Substitutions in a minibinder against Bilophila wadsworthia Dam

The site on DNA N-6-adenine-methyltransferase (Dam) from Bilophila wadsworthia poses a problem of mixed chemistry. Nonpolar side chains lie among amides and charged groups on helices and loops, so a binder has to cover greasy surface without leaving buried polar atoms unpaired. All structures and binding effects described here come from computation, and none has been measured.

Target sequence: MSARQDWATPWDFFRLCEKEWGPFDLDVCATKANAKVGKYFTLKDDALKQEWLGICWMNPPYGKVIGNWMNKALFEAQSGALVVCLVPLRADTRWWHASVPSADEVVLLKGRIPFIGGSGSGNPGLFPSCVVVFGHNRQKPRLVHWDWKKDLG

Starting minibinder, 69 residues: MKVRKKYYKAFKIMKKLAKKEGIKVEADRDFFYIYWKGKRIQKLRASGTEEELLNIFILYLDFFRKYWK

Predicted complex (target, then binder):
């Protein structure tokens, strides 16, 4: 059981994100089993050293490494990518303040994402989630509220 | 094409910091290009304030030391 790859995004939520920002060209942090996009990087691909092209989906590993992923997403957006990140709403952290002020949007989600698989499966964990969108922001990020379950259907 | 006047100070600081790390920064109107051992390893859009851009570049230097160097 791999803790980092246990937590899969529900397809219902992903499809709403794809409607809003997609179609996605690349899933930067996936396994074959949980990839949401035909082209994806696995752990073996070492995504942090790869070029991320186009519109990217990112559901990164939790824990102390999440900052590395957020920083990479910012750099790739500054190169021309659009990176849509599903991450914990942890505005109290150093990693949040290093990258998120340079994002295009921060989307605050009403309700928790029911992640699938892994330890604490069906339990969204200790923190609510948000979507952070990195593009080529020239201003402070827009703050957006989203009751995503109302858009299911 | 030339670095925009708005970013002259930032570009000068970037070059100084880059030299210390053994990387080279080139620029045009729209981007700063980061080279290591002759390879472009990143480009960063010339956008926002000089302070914001420098903060992003300094963050990139920390990333470079960790994953490239």
């Amino acid at each position: 059981m791999s803790a980092r790859q246990d937590w899969a995004t529900p397809w219902d939520f992903f499809r709403l994100c794809e409607k809003e920002w997609g179609p996605f060209d690349l899933d930067v942090c996936a396994t074959k089993a949980n990839a949401k996009v035909g082209k994806y990087f696995t752990l073996k691909d070492d995504a942090l050293k790869q070029e991320w092209l186009g519109i990217c989906w990112m559901n990164p590993p939790y824990g102390k490494v999440i900052g590395n992923w957020m920083n990479k997403a910012l750099f790739e957006a500054q190169s021309g990518a659009l990176v849509v990140c599903l991450v914990p709403l942890r505005a109290d952290t150093r990693w949040w303040h290093a990258s998120v002020p340079s994002a295009d949007e921060v989307v605050l989600l009403k309700g928790r994402i029911p992640f699938i698989g892994g330890s604490g499966s069906g339990n969204p964990g200790l923190f609510p989630s948000c979507v952070v969108v990195f593009g080529h922001n020239r201003q402070k990020p827009r703050l957006v509220h989203w009751d995503w379950k109302k858009d299911l259907g | 094409m030339k670095v925009r006047k708005k970013y002259y100070k930032a570009f000068k600081i970037m070059k100084k910091l880059a030299k210390k790390e053994g990387i080279k920064v080139e620029a045009d109107r729209d981007f700063f290009y980061i080279y290591w051992k002759g390879k472009r390893i990143q480009k960063l859009r010339a956008s926002g304030t000089e302070e914001e851009l420098l903060n992003i570049f300094i963050l990139y230097l920390d990333f470079f030391r960790k994953y490239w160097k």

Each variant is compared with the parent sequence, meaning the best design up to that point.

1. Arg45Lys, in the binder's third strand, is predicted to bind better. The main-chain hydrogen bond to target Gln78 survives, while the arginine's contact with target His136 disappears. The lysine also sits near the like charge of target Arg138, so the contacts do not explain the gain. Lys45 is carried forward.

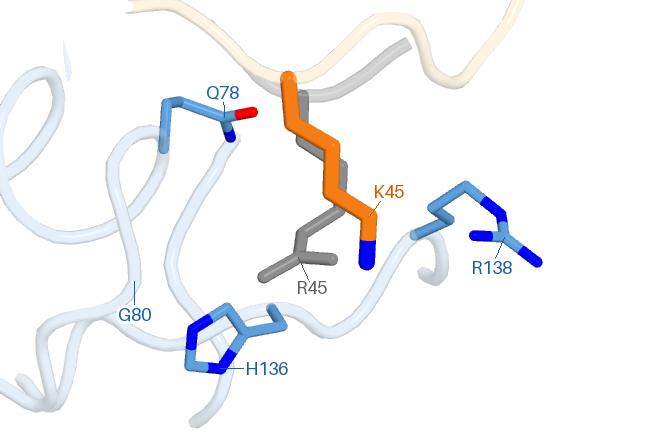
Arg45Lys, with the old side chain gray, the new one orange, and target Gln78, Gly80, His136 and Arg138 blue. The close-ups each come from a single predicted structure, whose polar contacts are dashed; the text goes by what most predictions agree on, which may be fewer bonds.

2. Leu44Ile+Tyr60Phe lowers predicted affinity. In the third strand, Leu44 lies against target Phe75, whereas Ile44 meets target Gln78 instead. Position 60, in the second helix, touches Phe75 with either ring, and binder Phe63 loses target Leu48. A β-branched residue at 44 may cover Phe75 less well, but neither substitution is tested alone. Both are dropped.

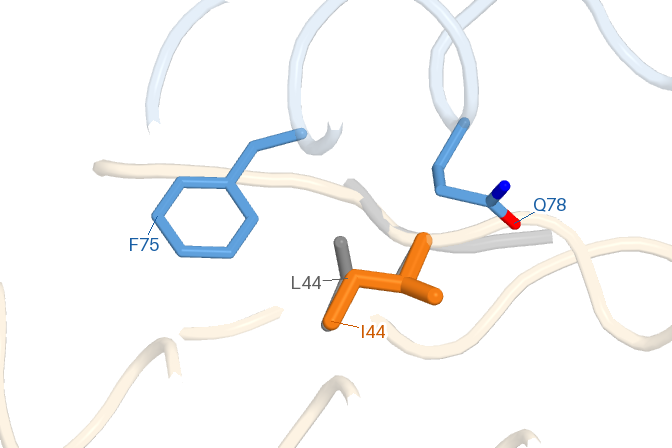
Leu44Ile beside target Phe75 and Gln78.

3. Lys43Glu+Phe63Ala is computed to be strongly unfavorable, and the variant cannot be placed reliably on the target. In the parent sequence, the Lys43 backbone bonds to target Ser79, and Phe63 reaches from the second helix to target Leu48, Lys72 and Phe75. Removing that ring plausibly leaves a gap, though the charge reversal may also contribute. Neither is kept.

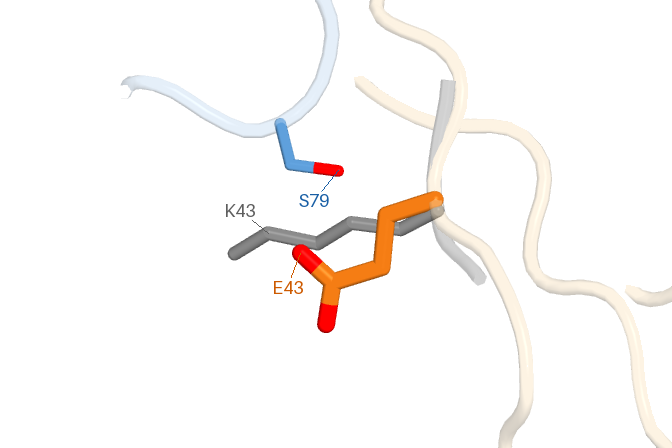
Lys43Glu near target Ser79, with the variant laid onto the earlier design's pose.

4. Glu52Lys+Tyr60Phe raises predicted affinity. Glu52, early in the second helix, has no lasting partner, but Lys52 lies along target Ser102, Asn137 and Arg138 and hydrogen-bonds to the Arg138 backbone. Phe60 stays against target Phe75. Binder Lys45, Ser47 and Leu53 gain contacts with target Gln78, while some hydrogen bonds elsewhere lapse. The lysine's new interactions offer a likely explanation, although the pair does not isolate it. Both substitutions enter the parent sequence.

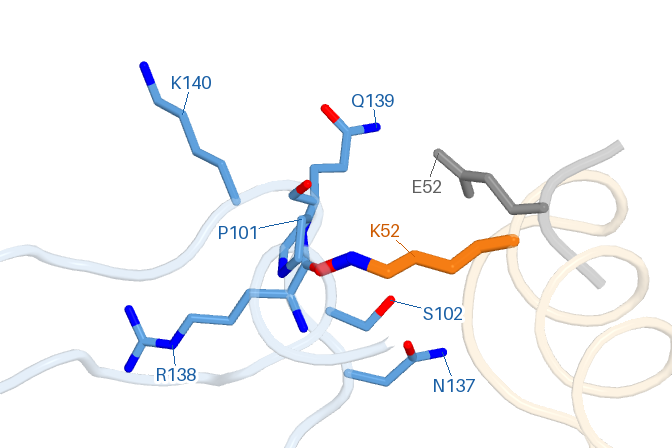
Glu52Lys among target Ser102, Asn137, Arg138 and Gln139.

5. Gln42Lys, in the third strand, is predicted to bind far worse. A hydrogen bond to target Glu76 becomes a salt bridge, but the new charge sits close to target Lys72, and binder Leu44 and Leu59 lose touch with target Phe75. Repulsion and poorer coverage of the ring probably outweigh the ion pair. Gln42 stays.

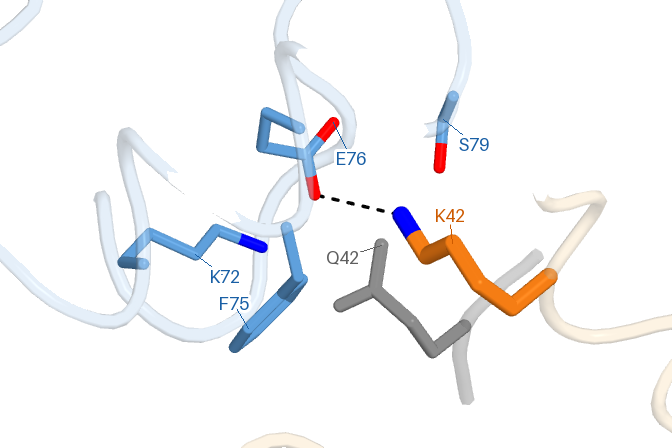
Gln42Lys with target Lys72, Phe75, Glu76 and Ser79.

6. Asn55His leaves predicted affinity about the same. The asparagine, in the second helix, makes no persistent target contact, while the histidine hydrogen-bonds to the backbone of target Ala98. The new bond may only repay the cost of displacing water from both partners. The parent sequence keeps Asn55.

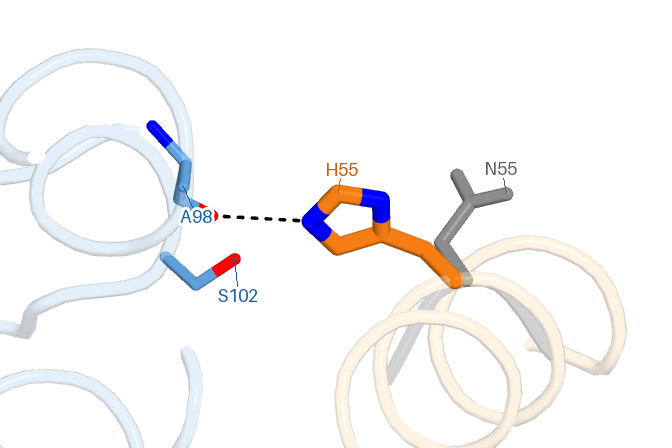
Asn55His near target Ala98 and Ser102.

7. Trp68Leu is computed to be unfavorable. Both residues touch target Lys49 from the end of the second helix, but leucine offers less surface and no aromatic face, which may suit a lysine neighbor less well. Farther away, binder Gln42 changes hydrogen-bond partners and binder Leu44 leaves target Phe75. Trp68 is retained.

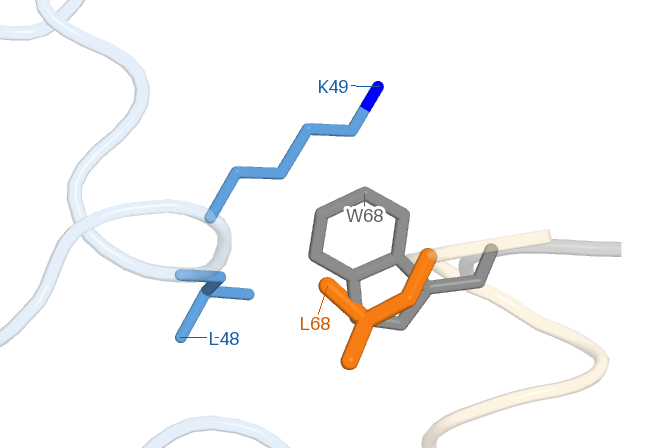
Trp68Leu beside target Leu48 and Lys49.

8. With Gln42Lys+Ile56Val, predicted affinity is much lower. Lys42 again pairs with target Glu76 close to target Lys72, and binder Leu44 and Leu59 again lose target Phe75. In the second helix, Val56 preserves the isoleucine's contacts with target Leu74, Phe75 and Gln78. Gln42Lys alone already gives a large loss, so the valine's effect is unclear. Both are discarded.

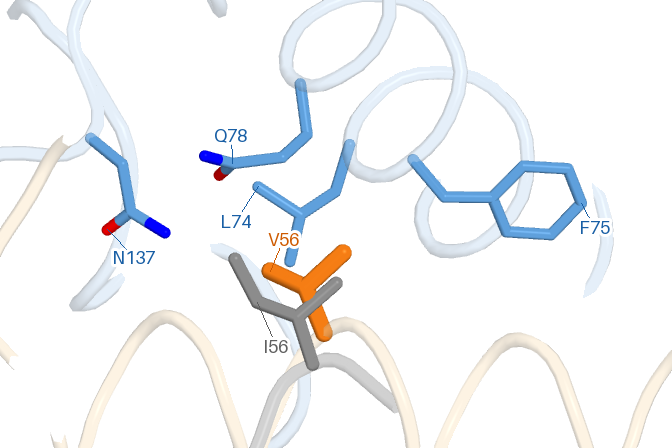
Ile56Val with target Leu74, Phe75, Gln78 and Asn137.

9. Lys52Gln is predicted to bind worse. Glutamine only grazes the target loop from Asn137 to Gln139, giving up the lysine's contact with target Ser102 and its bond to the target Arg138 backbone. The contacts with target Gln78 gained in variant 4 also disappear. This single change supports keeping Lys52, whose length and ammonium group seem suited to reaching backbone carbonyls.

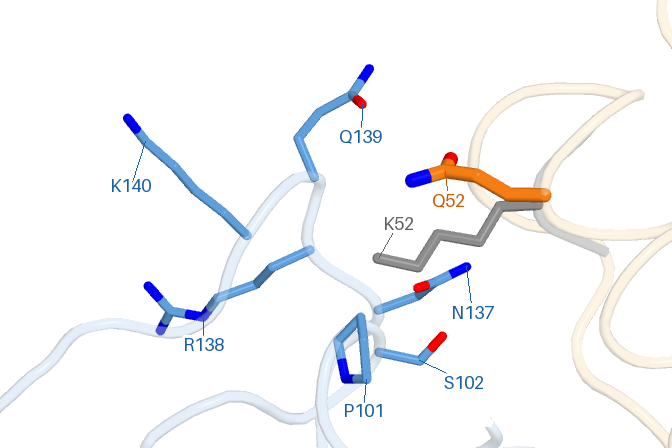
Lys52Gln among target Ser102, Asn137, Arg138 and Gln139.

10. Ser47Glu+Trp68Leu gives lower predicted affinity. Binder loop residue 47 trades its hydrogen bond to target Gln78 for bonds to target His136 and the Asn137 backbone. Leu68 has no stable contact, and binder Lys45 loses its main-chain pairing with Gln78. Since Trp68Leu is unfavorable by itself, the glutamate cannot be judged separately, but its new bonds do not rescue the pair. Neither is adopted.

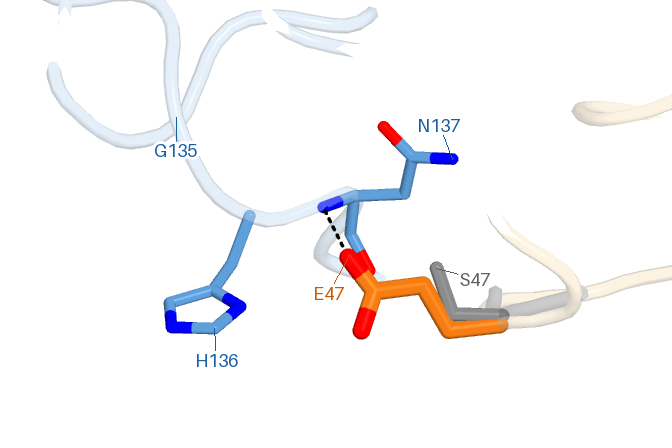
Ser47Glu near target Gly135, His136 and Asn137, with the old binder laid onto the new pose.

11. Gln42Tyr+Ser47Met+Leu59Ala+Phe60Trp is predicted to bind far worse, and no dependable bound arrangement emerges. In the parent sequence, Gln42, Leu59 and Phe60 all touch target Phe75, and Ser47 bonds to target Gln78. Enlarging some neighbors of the ring while shrinking another could spoil the fit, but no single cause can be assigned. The set is dropped.

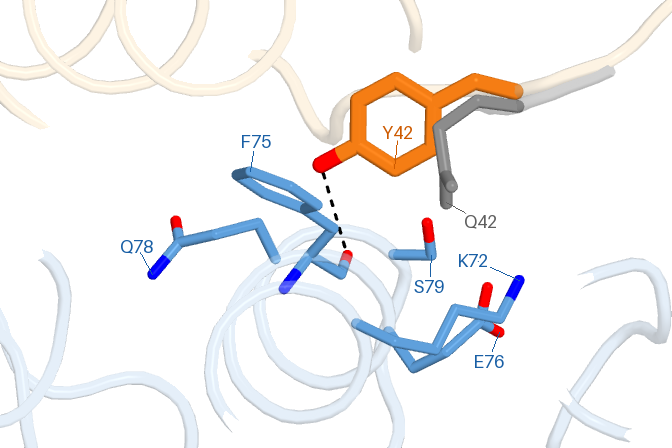
Gln42Tyr with target Lys72, Phe75, Glu76, Gln78 and Ser79.

12. Ser47Val+Leu53Thr is computed to be unfavorable. Val47 touches target Arg138 in place of the serine's bond to target Gln78. In the second helix, Thr53 lacks the leucine's contact with Gln78, and binder Ile56 loses that residue too. Uncovering Gln78 is a reasonable explanation, with the share of each substitution unresolved. The parent sequence stands.

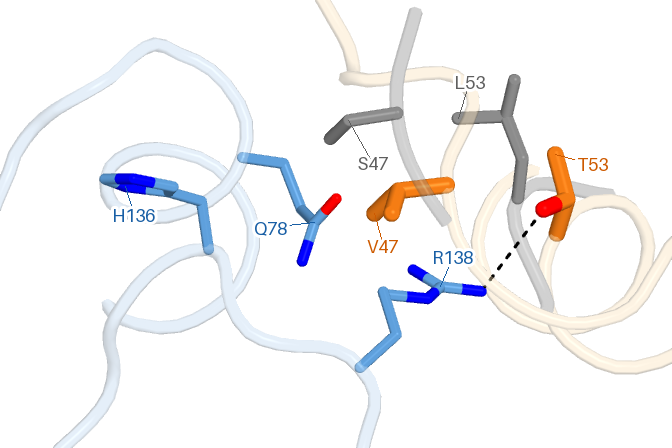
Ser47Val+Leu53Thr around target Gln78, His136 and Arg138.

13. For Gly48Ser+Thr49Leu+Tyr67Phe+Trp68Glu, predicted affinity is far lower, and the modelled complex is too uncertain to read. Binder loop residues 48 and 49 only skim the target in the parent sequence. Tyr67 hydrogen-bonds to target Asp46 and rests against target Leu48 and Lys49, with binder Trp68 also on Lys49. Losing the hydroxyl and the indole may loosen this end of the helix, and replacing glycine may strain the loop. None is kept.

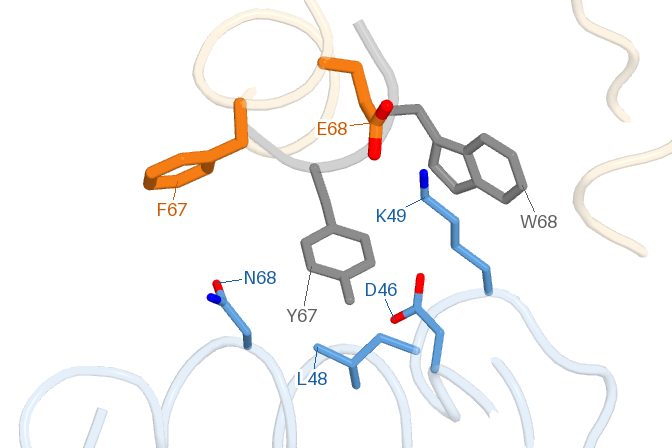
Tyr67Phe+Trp68Glu near target Asp46, Leu48, Lys49 and Asn68, with the variant laid onto the earlier design's pose.

14. Gln42Tyr+Phe63Trp is computed to be strongly unfavorable. Tyr42 bonds to the backbone of target Phe75 instead of to target Glu76. Trp63 keeps Phe75 and reaches target Leu48, but gives up target Asn68 and Lys72. Binder Leu44 leaves Phe75, and binder Lys45 and Ser47 lose bonds to target Gln78, suggesting that the added bulk shifts the strand. Both are rejected.

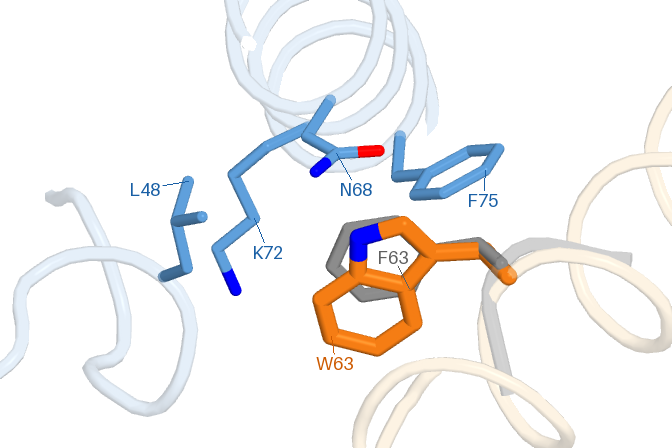
Phe63Trp with target Leu48, Asn68, Lys72 and Phe75.

15. Arg40Lys+Phe63Tyr is predicted to bind much worse. In the third strand, position 40 loses only a glancing contact with target Glu51. Tyr63 gains a hydrogen bond to the target Leu48 backbone but leaves target Asn68, and binder Lys45, Ser47 and Leu53 lose contacts with target Gln78. Accommodating the hydroxyl may displace the binder, though Arg40Lys could contribute. The parent sequence is unchanged.

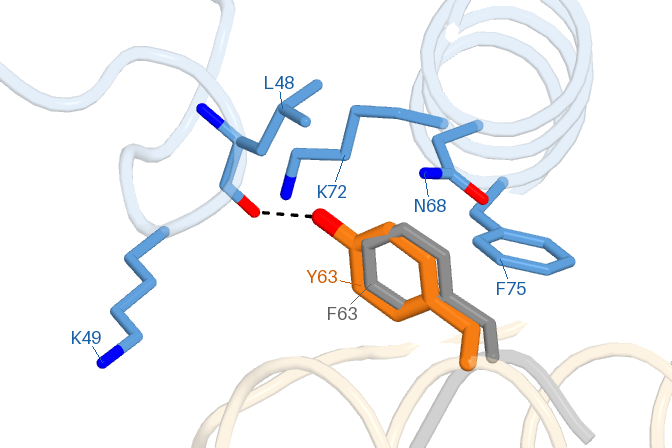
Phe63Tyr with target Leu48, Lys49, Asn68, Lys72 and Phe75.

16. Lys2Arg+Ser47Val+Glu50Pro+Leu59Ile is computed to be favorable. Val47 bonds to target Gln78 through its backbone and leans on target His136, while binder Thr49 gains a hydrogen bond to target Gln139. Ile59 holds target Asn71 and Phe75 but releases Ala98. Binder positions 2 and 50 have no regular target contact before or after, although proline may steady the start of the second helix. Val47 also appears in variant 12, so its effect may depend on neighbors such as Leu53, or the gain may lie elsewhere. All four are carried forward.

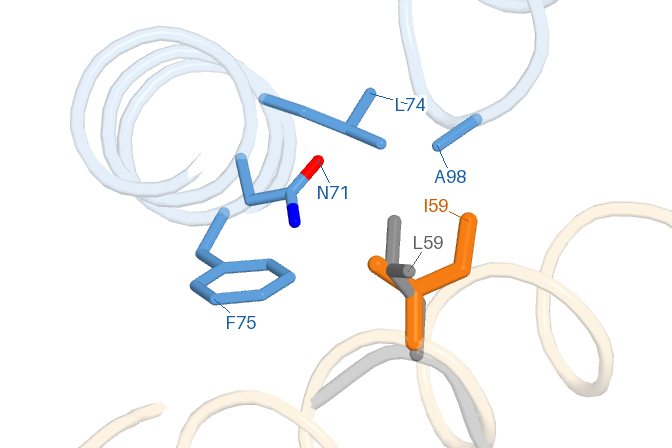
Leu59Ile with target Asn71, Leu74, Phe75 and Ala98.

17. Phe31Trp+Ile56Val lowers predicted affinity. In the second strand, Trp31 settles against target Ser79, which phenylalanine only brushes. Val56 still meets target Leu74, Phe75 and Gln78, and binder Arg40 gains a salt bridge to target Glu51. These contacts do not account for the loss, although valine may fill its space less completely. Neither substitution is kept.

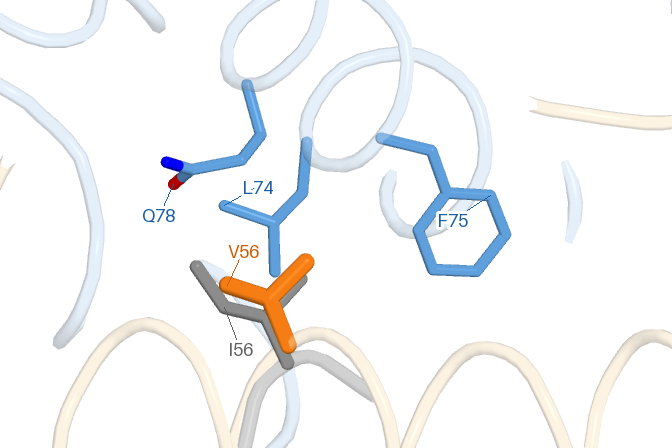
Ile56Val against target Leu74, Phe75 and Gln78.

The best design overall is variant 16, which is predicted to bind far better than the start and has a confidently modelled interface. It carries Lys2Arg+Arg45Lys+Ser47Val+Glu50Pro+Glu52Lys+Leu59Ile+Tyr60Phe.

Final sequence: MRVRKKYYKAFKIMKKLAKKEGIKVEADRDFFYIYWKGKRIQKLKAVGTPEKLLNIFIIFLDFFRKYWK

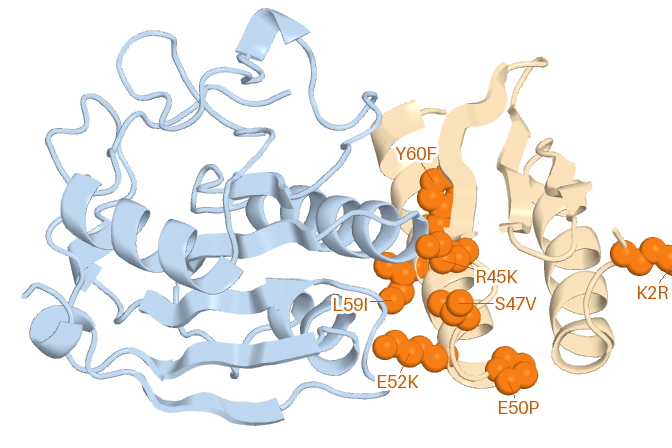
The final complex, with the target pale blue, the binder pale orange, and side chains that differ from the start as orange spheres.

The predictions favor a binder that encloses target Phe75 with nonpolar side chains, here Leu44, Ile56, Ile59, Phe60 and Phe63, edged by a neutral Gln42 that bonds to target Glu76. Next to this cluster, target Gln78 takes backbone hydrogen bonds from binder positions 45 and 47 and is covered by binder Leu44, Leu53 and Ile56. Lysine is preferred to arginine at 45, for no evident reason. On one flank, the predictions favor a long, positive Lys52 that reaches target backbone carbonyls, with binder Thr49 bonding to target Gln139. On the other, they favor the aromatic Tyr67 and Trp68 against the target loop from Asp46 to Lys49.

The predictions disfavor lysine at binder position 42, glutamine at 52 and leucine at 68. On the weaker evidence of combined substitutions, they also argue against resizing Phe63, placing tyrosine at 42 or isoleucine at 44, and shortening Leu53 or Ile56. A new hydrogen bond or salt bridge is not expected to help when it comes at the cost of the fit around target Phe75 and Gln78.